A minibinder against a HIRAN domain-containing protein from Prevotella disiens

Target sequence, possibly a single domain of the protein: MKRKYYINTRVAGVQYNEAIFCVEELKNGKKLKLVREEDNKFDPNAIAIYCDECKIGYIPSDENEELAIFLDQGWGNIFEVYICQYNPEQHPEKQIAINIYVRKNEK

Starting binder, 79 residues: NEFEEEDFPRFNKNGEYRFDAAGIIEIMKDELPGNPELLKIFLRSLARRFGRYENATEEDERALERFAAEVEEMEREEQ

Predicted complex (target, then binder):
């Protein structure tokens, strides 16, 4: 699979979301999903992050603008997202780190 | 407290997660052909990332500069 490392960042808002319901799935290498929230009242560029069915937080608002545009244009399938660090004993803003890769699509 | 390097593990030490601007650009040009506006937005994102990670190289900088020139050329041809 041809993919290239693009973004390393943290998950924002972990304490306000559903990570506690999927803690056993939050491990290094777990694949995550990005879901655009175009109607988010607090951030029009909001991108939610899901671990399976659990919303675990958001892409930080100071890093989401370009990514939101790509998702809105229908290019979300070029991104792969994985947990690279989970430290539940840290402050919520340090508990979950992720890597985002760009990849070529196969149809 | 401030975010430490341990909060964002370095992957370039083992070669697993290397920033490779040329490789990223190649993928994005294949997926977003002929759309200079999206490519310019992508360029902006890459430039911001380039300055953030210590594994970025002079080769990555040259790749970004070449990509920027390409996008500028595409915009001029559309006028």
């Amino acid at each position: 699979m041809k993919r290239k490392y693009y973004i390393n960042t943290r998950v924002a808002g972990v304490q306000y979301n559903e990570a506690i319901f999927c803690v056993e799935e939050l491990k290094n290498g777990k694949k995550l999903k990005l879901v655009r929230e175009e109607d988010n009242k607090f951030d029009p560029n909001a991108i939610a992050i899901y671990c399976d069915e659990c919303k675990i937080g958001y892409i930080p608002s100071d890093e989401n603008e370009e990514l939101a545009i790509f998702l809105d244009q229908g290019w979300g399938n070029i991104f792969e997202v994985y947990i690279c660090q989970y430290n539940p004993e840290q402050h919520p803003e340090k508990q979950i780190a992720i890597n985002i890769y760009v990849r070529k699509n196969e149809k | 407290n401030e975010f430490e390097e341990e909060d964002f593990p370095r992957f370039n030490k083992n070669g697993e997660y290397r920033f490779d601007a040329a490789g990223i650009i190649e993928i994005m040009k294949d997926e977003l052909p002929g759309n200079p506006e999206l490519l310019k937005i992508f360029l902006r994102s890459l430039a911001r990332r380039f300055g953030r990670y210590e594994n970025a190289t002079e080769e990555d900088e040259r790749a970004l500069e070449r990509f920027a020139a390409e996008v500028e050329e595409m915009e001029r041809e559309e006028q």

The site on the target combines a hydrophobic patch (Y6, I69, F70, W75, I78 and V102) with basic residues (K4 and K104) and an acidic cluster (E63, E65 and E66). The binder's second helix lies against the basic residues and part of the patch, while its third helix spans the patch and meets the acidic cluster with arginines. Its first helix and the following loop reach toward target K94, R10 and Y5. All structures and effects on binding described here are computed, not measured.

With L38K, in the third helix, the binder is expected to bind less tightly than the starting design. Leucine rests against target Q73; lysine touches both Q73 and W75, and the binder shifts on the target. A charge is probably unwelcome at the rim of the hydrophobic patch, and leucine stays.

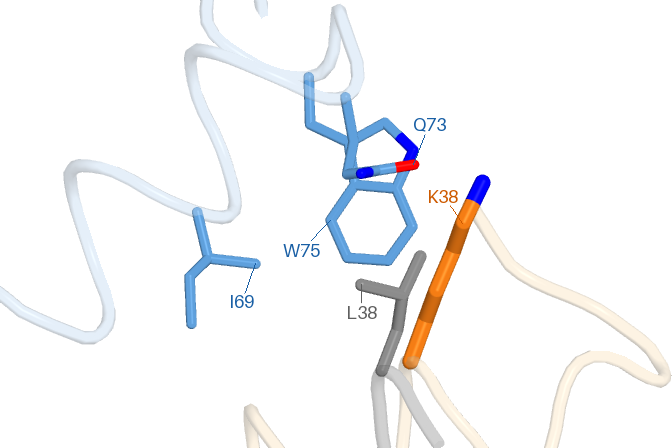
L38K beside target I69, Q73 and W75, with the old side chain in gray, the new one in orange and target residues in blue. The close-ups each come from a single predicted structure, whose polar contacts are dashed; some don't hold up in repeat predictions, and the text doesn't count them.

The loop mutation F8H leaves predicted affinity about level. Phenylalanine lies against target R10 and A97, whereas histidine finds no lasting partner. Binder Y53 gains a hydrogen bond to the backbone of target Y6, and binder R52 loses its salt bridge to target E63. These changes may offset one another, and the mutation is not kept.

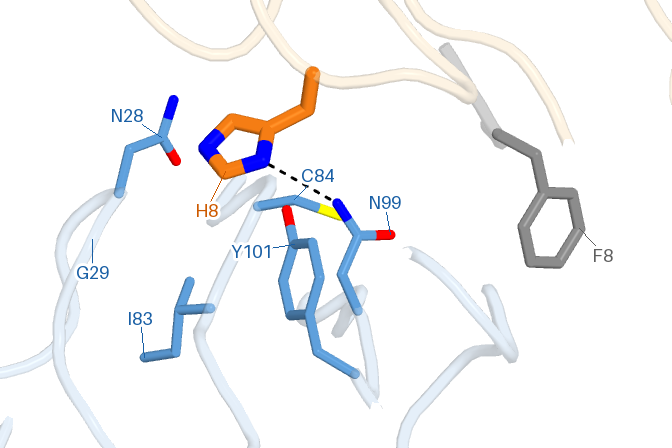
F8H, with the old binder laid onto the new pose, near target N28, C84, N99 and Y101.

If F3N is made in the first helix, binding is likely to be comparable. Asparagine gives up the ring's contacts with target R10, E93 and K94. Target E63 again loses its salt bridge with binder R52, but its backbone gains a hydrogen bond from binder R49. The ring seems to contribute little, and the starting design stands.

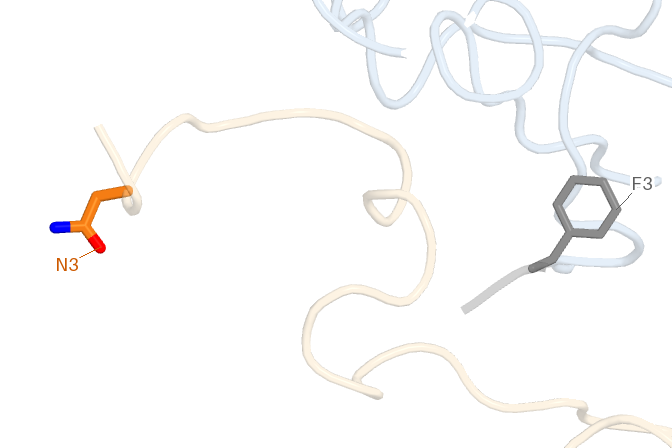
F3N, with the old binder laid onto the new pose and no target residue close enough to draw.

The binder is next modified through F8L/Y17M/I27D, and its predicted affinity falls. In the loop, L8 only grazes target N8 and R10, and M17 scarcely reaches target Y5. In the second helix, D27 trades isoleucine's packing against target R3, K4, V102, R103 and K104 for a salt bridge to K4, while binder D20 loses its own bridge to that lysine. Lost packing is a plausible cause, though it cannot be assigned to one mutation, and none is kept.

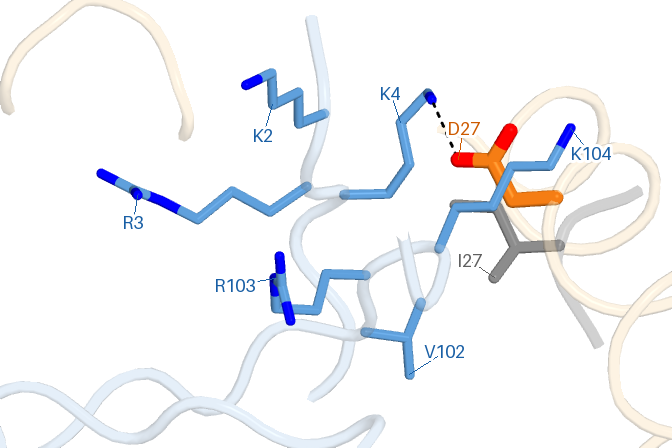
I27D among target K2, R3, K4, V102, R103 and K104.

With F42L, in the third helix, the binder is expected to bind about as tightly. Leucine keeps the contact with target F70 but loses target Y6. Binder F11 and M28 gain contacts with target Y5 and F79, respectively, which may compensate. Phenylalanine is retained.

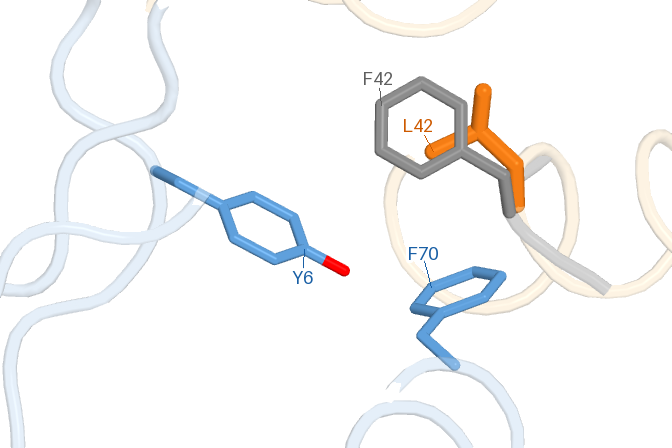
F42L beside target Y6 and F70.

The second-helix mutation G23V lowers predicted affinity. Glycine hardly meets target K4 and valine does settle against it, but binder I24 loses target V102 and binder I27 loses target R3. The added bulk appears to make one contact at the expense of its neighbors, so glycine stays.

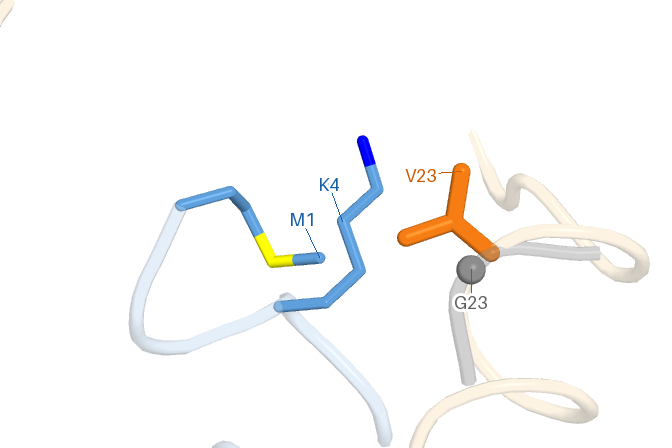
G23V near target M1 and K4.

If F42W is made, binding is likely to be much the same. Tryptophan keeps target Y6 and F70 and extends to W75, I78 and F79, while binder I27 loses target R3. The wider reach brings no evident benefit and is not adopted. Since leucine also serves, position 42 seems to accept hydrophobic side chains of quite different sizes.

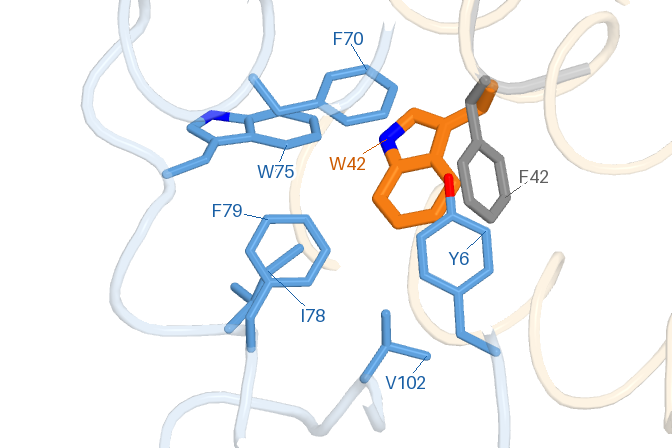
F42W among target Y6, F70, W75, I78, F79 and V102.

Through I41V, in the third helix, the binder's predicted affinity rises. Isoleucine lies against target E66 and I69; valine holds both and also meets F70. Removing a single carbon may let the helix sit more snugly on the patch. This variant becomes the best design so far.

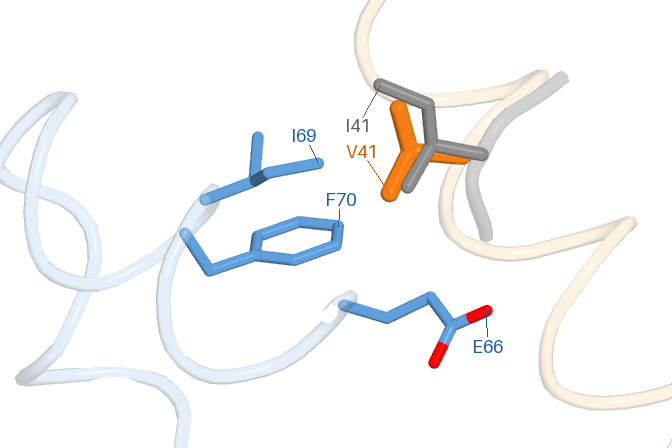
I41V beside target E66, I69 and F70.

With I24L added in the second helix, the binder is expected to bind more tightly still. Leucine preserves the contacts with target K4 and V102 and adds Y6, although binder F3 loses a contact with target C84. The two side chains are isomers, so the gain probably reflects shape: leucine branches farther from the backbone, which may bring it within reach of the tyrosine ring. I24L is carried forward with I41V.

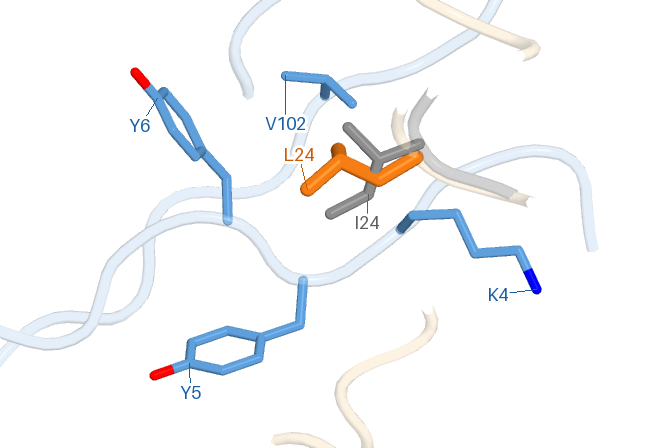
I24L beside target K4, Y5, Y6 and V102.

The combination F3Y/Y17N/E37F raises predicted affinity over that double mutant. Binder F3 has no stable contact in this background, and Y3 only brushes target K94. Binder N17 keeps tyrosine's contact with target Y5, but exchanges packing and a hydrogen bond with target N8 for the same with Y101. In the third helix, an unengaged glutamate gives way to F37, which rests on target I69. Binder F8, P9 and L32 also gain contacts with target R10, Q85 and F70, respectively. Wider hydrophobic coverage and a reseated loop could both help, but their shares are unknown. All three mutations join the best design so far.

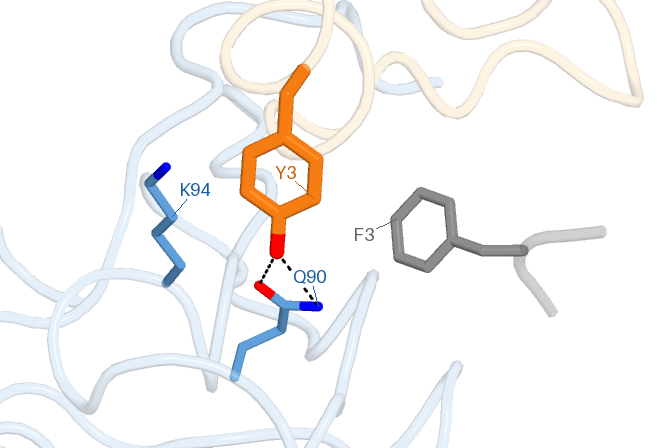
F3Y, with the old binder laid onto the new pose, near target Q90 and K94.

If F11Y is made on this new background, binding is likely to be comparable. The loop's ring moves from target C84 to N28, apparently exchanging one peripheral contact for another of similar worth. The mutation is set aside.

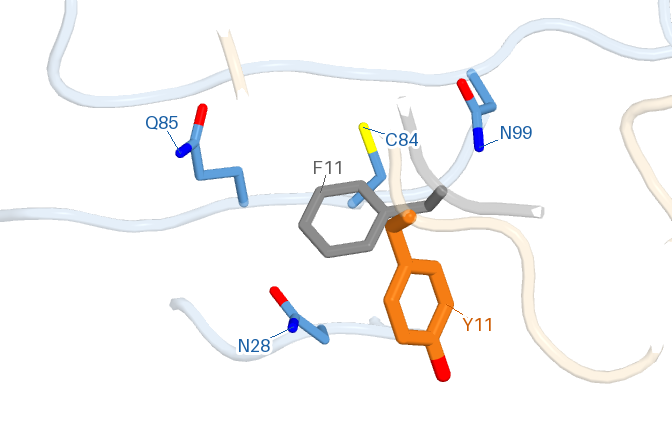
F11Y near target N28, C84, Q85 and N99.

When the first helix is modified through D7Y, predicted affinity holds steady. Aspartate's salt bridge to target K94 disappears and tyrosine makes no consistent contact, while binder F8 and P9 let go of target R10 and Q85. The contacts do not explain why these losses cost so little. Aspartate stays.

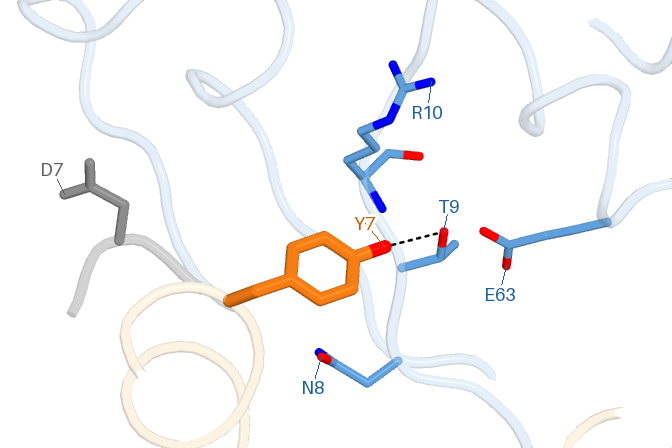
D7Y, with the old binder laid onto the new pose, near target N8, T9, R10 and E63.

With D7Y/F11Y/R49Q, the binder is expected to bind less tightly. Here binder Y7 lies against target T9 and R10 in place of the bridge to K94, and binder Y11 has no regular partner. In the third helix, Q49 still touches target I7 but lacks arginine's salt bridge to target E63 and hydrogen bond to the backbone of target N8. Because each tyrosine mutation is about neutral alone, R49Q is the likeliest cause, although a joint effect remains possible. The variant is dropped.

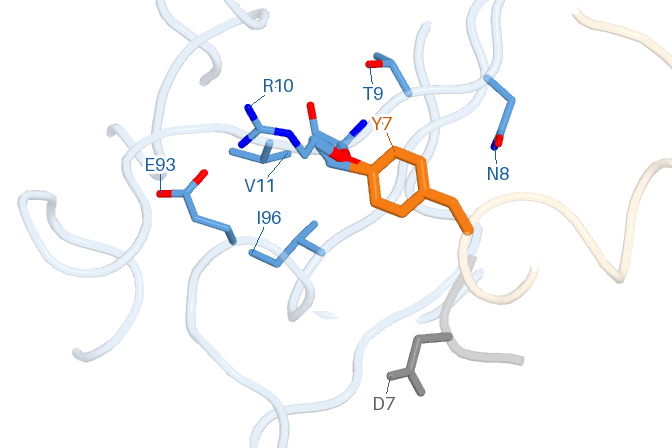
D7Y within the triple mutant, with the old binder laid onto the new pose, near target N8, T9, R10 and E93.

The loop mutation F19W brings predicted affinity down. Phenylalanine only skims target Y5, whereas tryptophan packs against it and hydrogen-bonds to the backbone of target Y6. Binder Y53, however, loses exactly these interactions. Tryptophan seems to displace a residue that does the job better, and it is not kept.

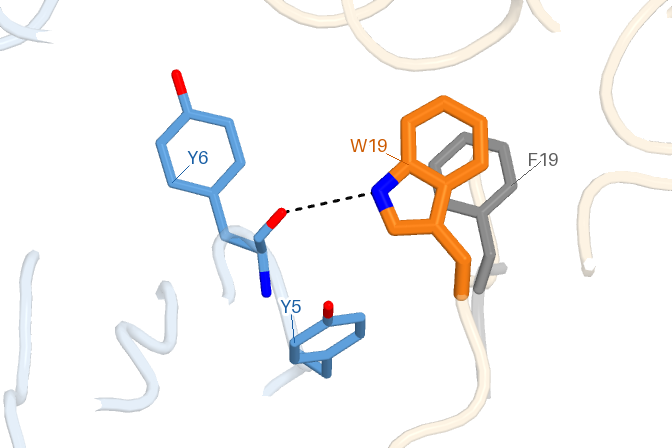
F19W beside target Y5 and Y6.

If F8Y is made, binding is likely to be similar to that of the best design so far. The ring leaves target N8 and R10 for N28. As with histidine earlier, the result suggests that the particular contacts of position 8 matter little. Phenylalanine remains.

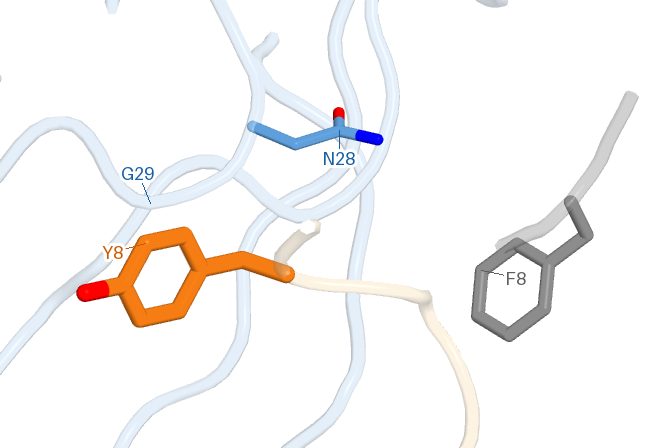
F8Y, with the old binder laid onto the new pose, near target N28 and G29.

Through E4Q/F42L/R48M, the binder's predicted affinity falls. Binder Q4 loses a marginal contact with target K94, and binder L42 keeps target F70 but not Y6 or V102. In the third helix, M48 just grazes target E66, with which arginine forms a salt bridge. Binder M28 and E31 also rearrange, the latter losing its hydrogen bond to the backbone of target N105. The missing charge pair is a reasonable suspect, since F42L alone is tolerated in the starting design, but the background differs and R48M is not tested alone. None of these mutations is kept.

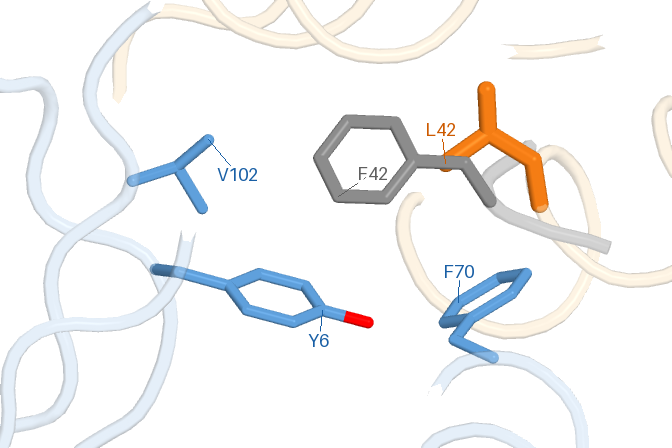
F42L within the triple mutant, beside target Y6, F70 and V102.

The best design overall carries F3Y/Y17N/I24L/E37F/I41V and is predicted to bind far better than the start, with a confidently modelled interface: NEYEEEDFPRFNKNGENRFDAAGLIEIMKDELPGNPFLLKVFLRSLARRFGRYENATEEDERALERFAAEVEEMEREEQ

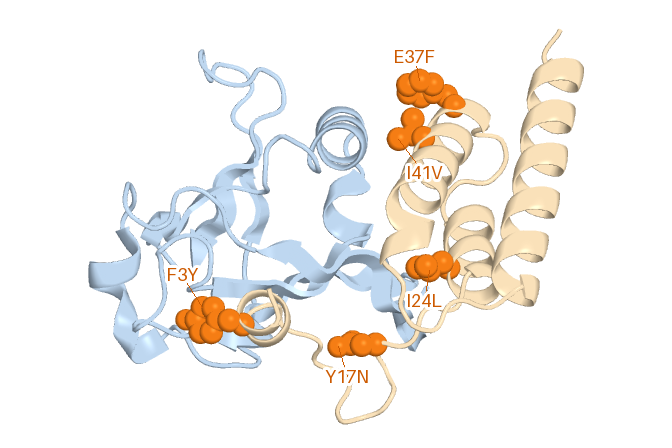
The whole final complex, with the target in pale blue, the binder in pale orange and the side chains that differ from the start as orange spheres.

The predictions favor a binder whose second and third helices cover the target's hydrophobic patch with well-fitted nonpolar side chains. The clearest preferences are leucine at binder position 24, against target K4, Y6 and V102, and valine at 41, against target E66, I69 and F70. Binder M28, L32, L38, F42 and L46 complete this surface, with some latitude in size at 42. Binder F37 and N17 extend the modelled interface to target I69 and Y101, but are supported only as a set with Y3.

Around this core, the predictions favor complementary charges: binder D20 and D30 opposite target K4 and K104, and binder R44, R48, R49 and R52 opposite the acidic cluster. The single mutations tried at binder positions 3, 7, 8 and 11 make little predicted difference. The models disfavor lysine at binder position 38 and added bulk at 19 or 23, where new contacts come at the cost of existing ones. Less directly, through combined mutations, they also argue for keeping the binder's hydrophobic I27 and its arginines at 48 and 49.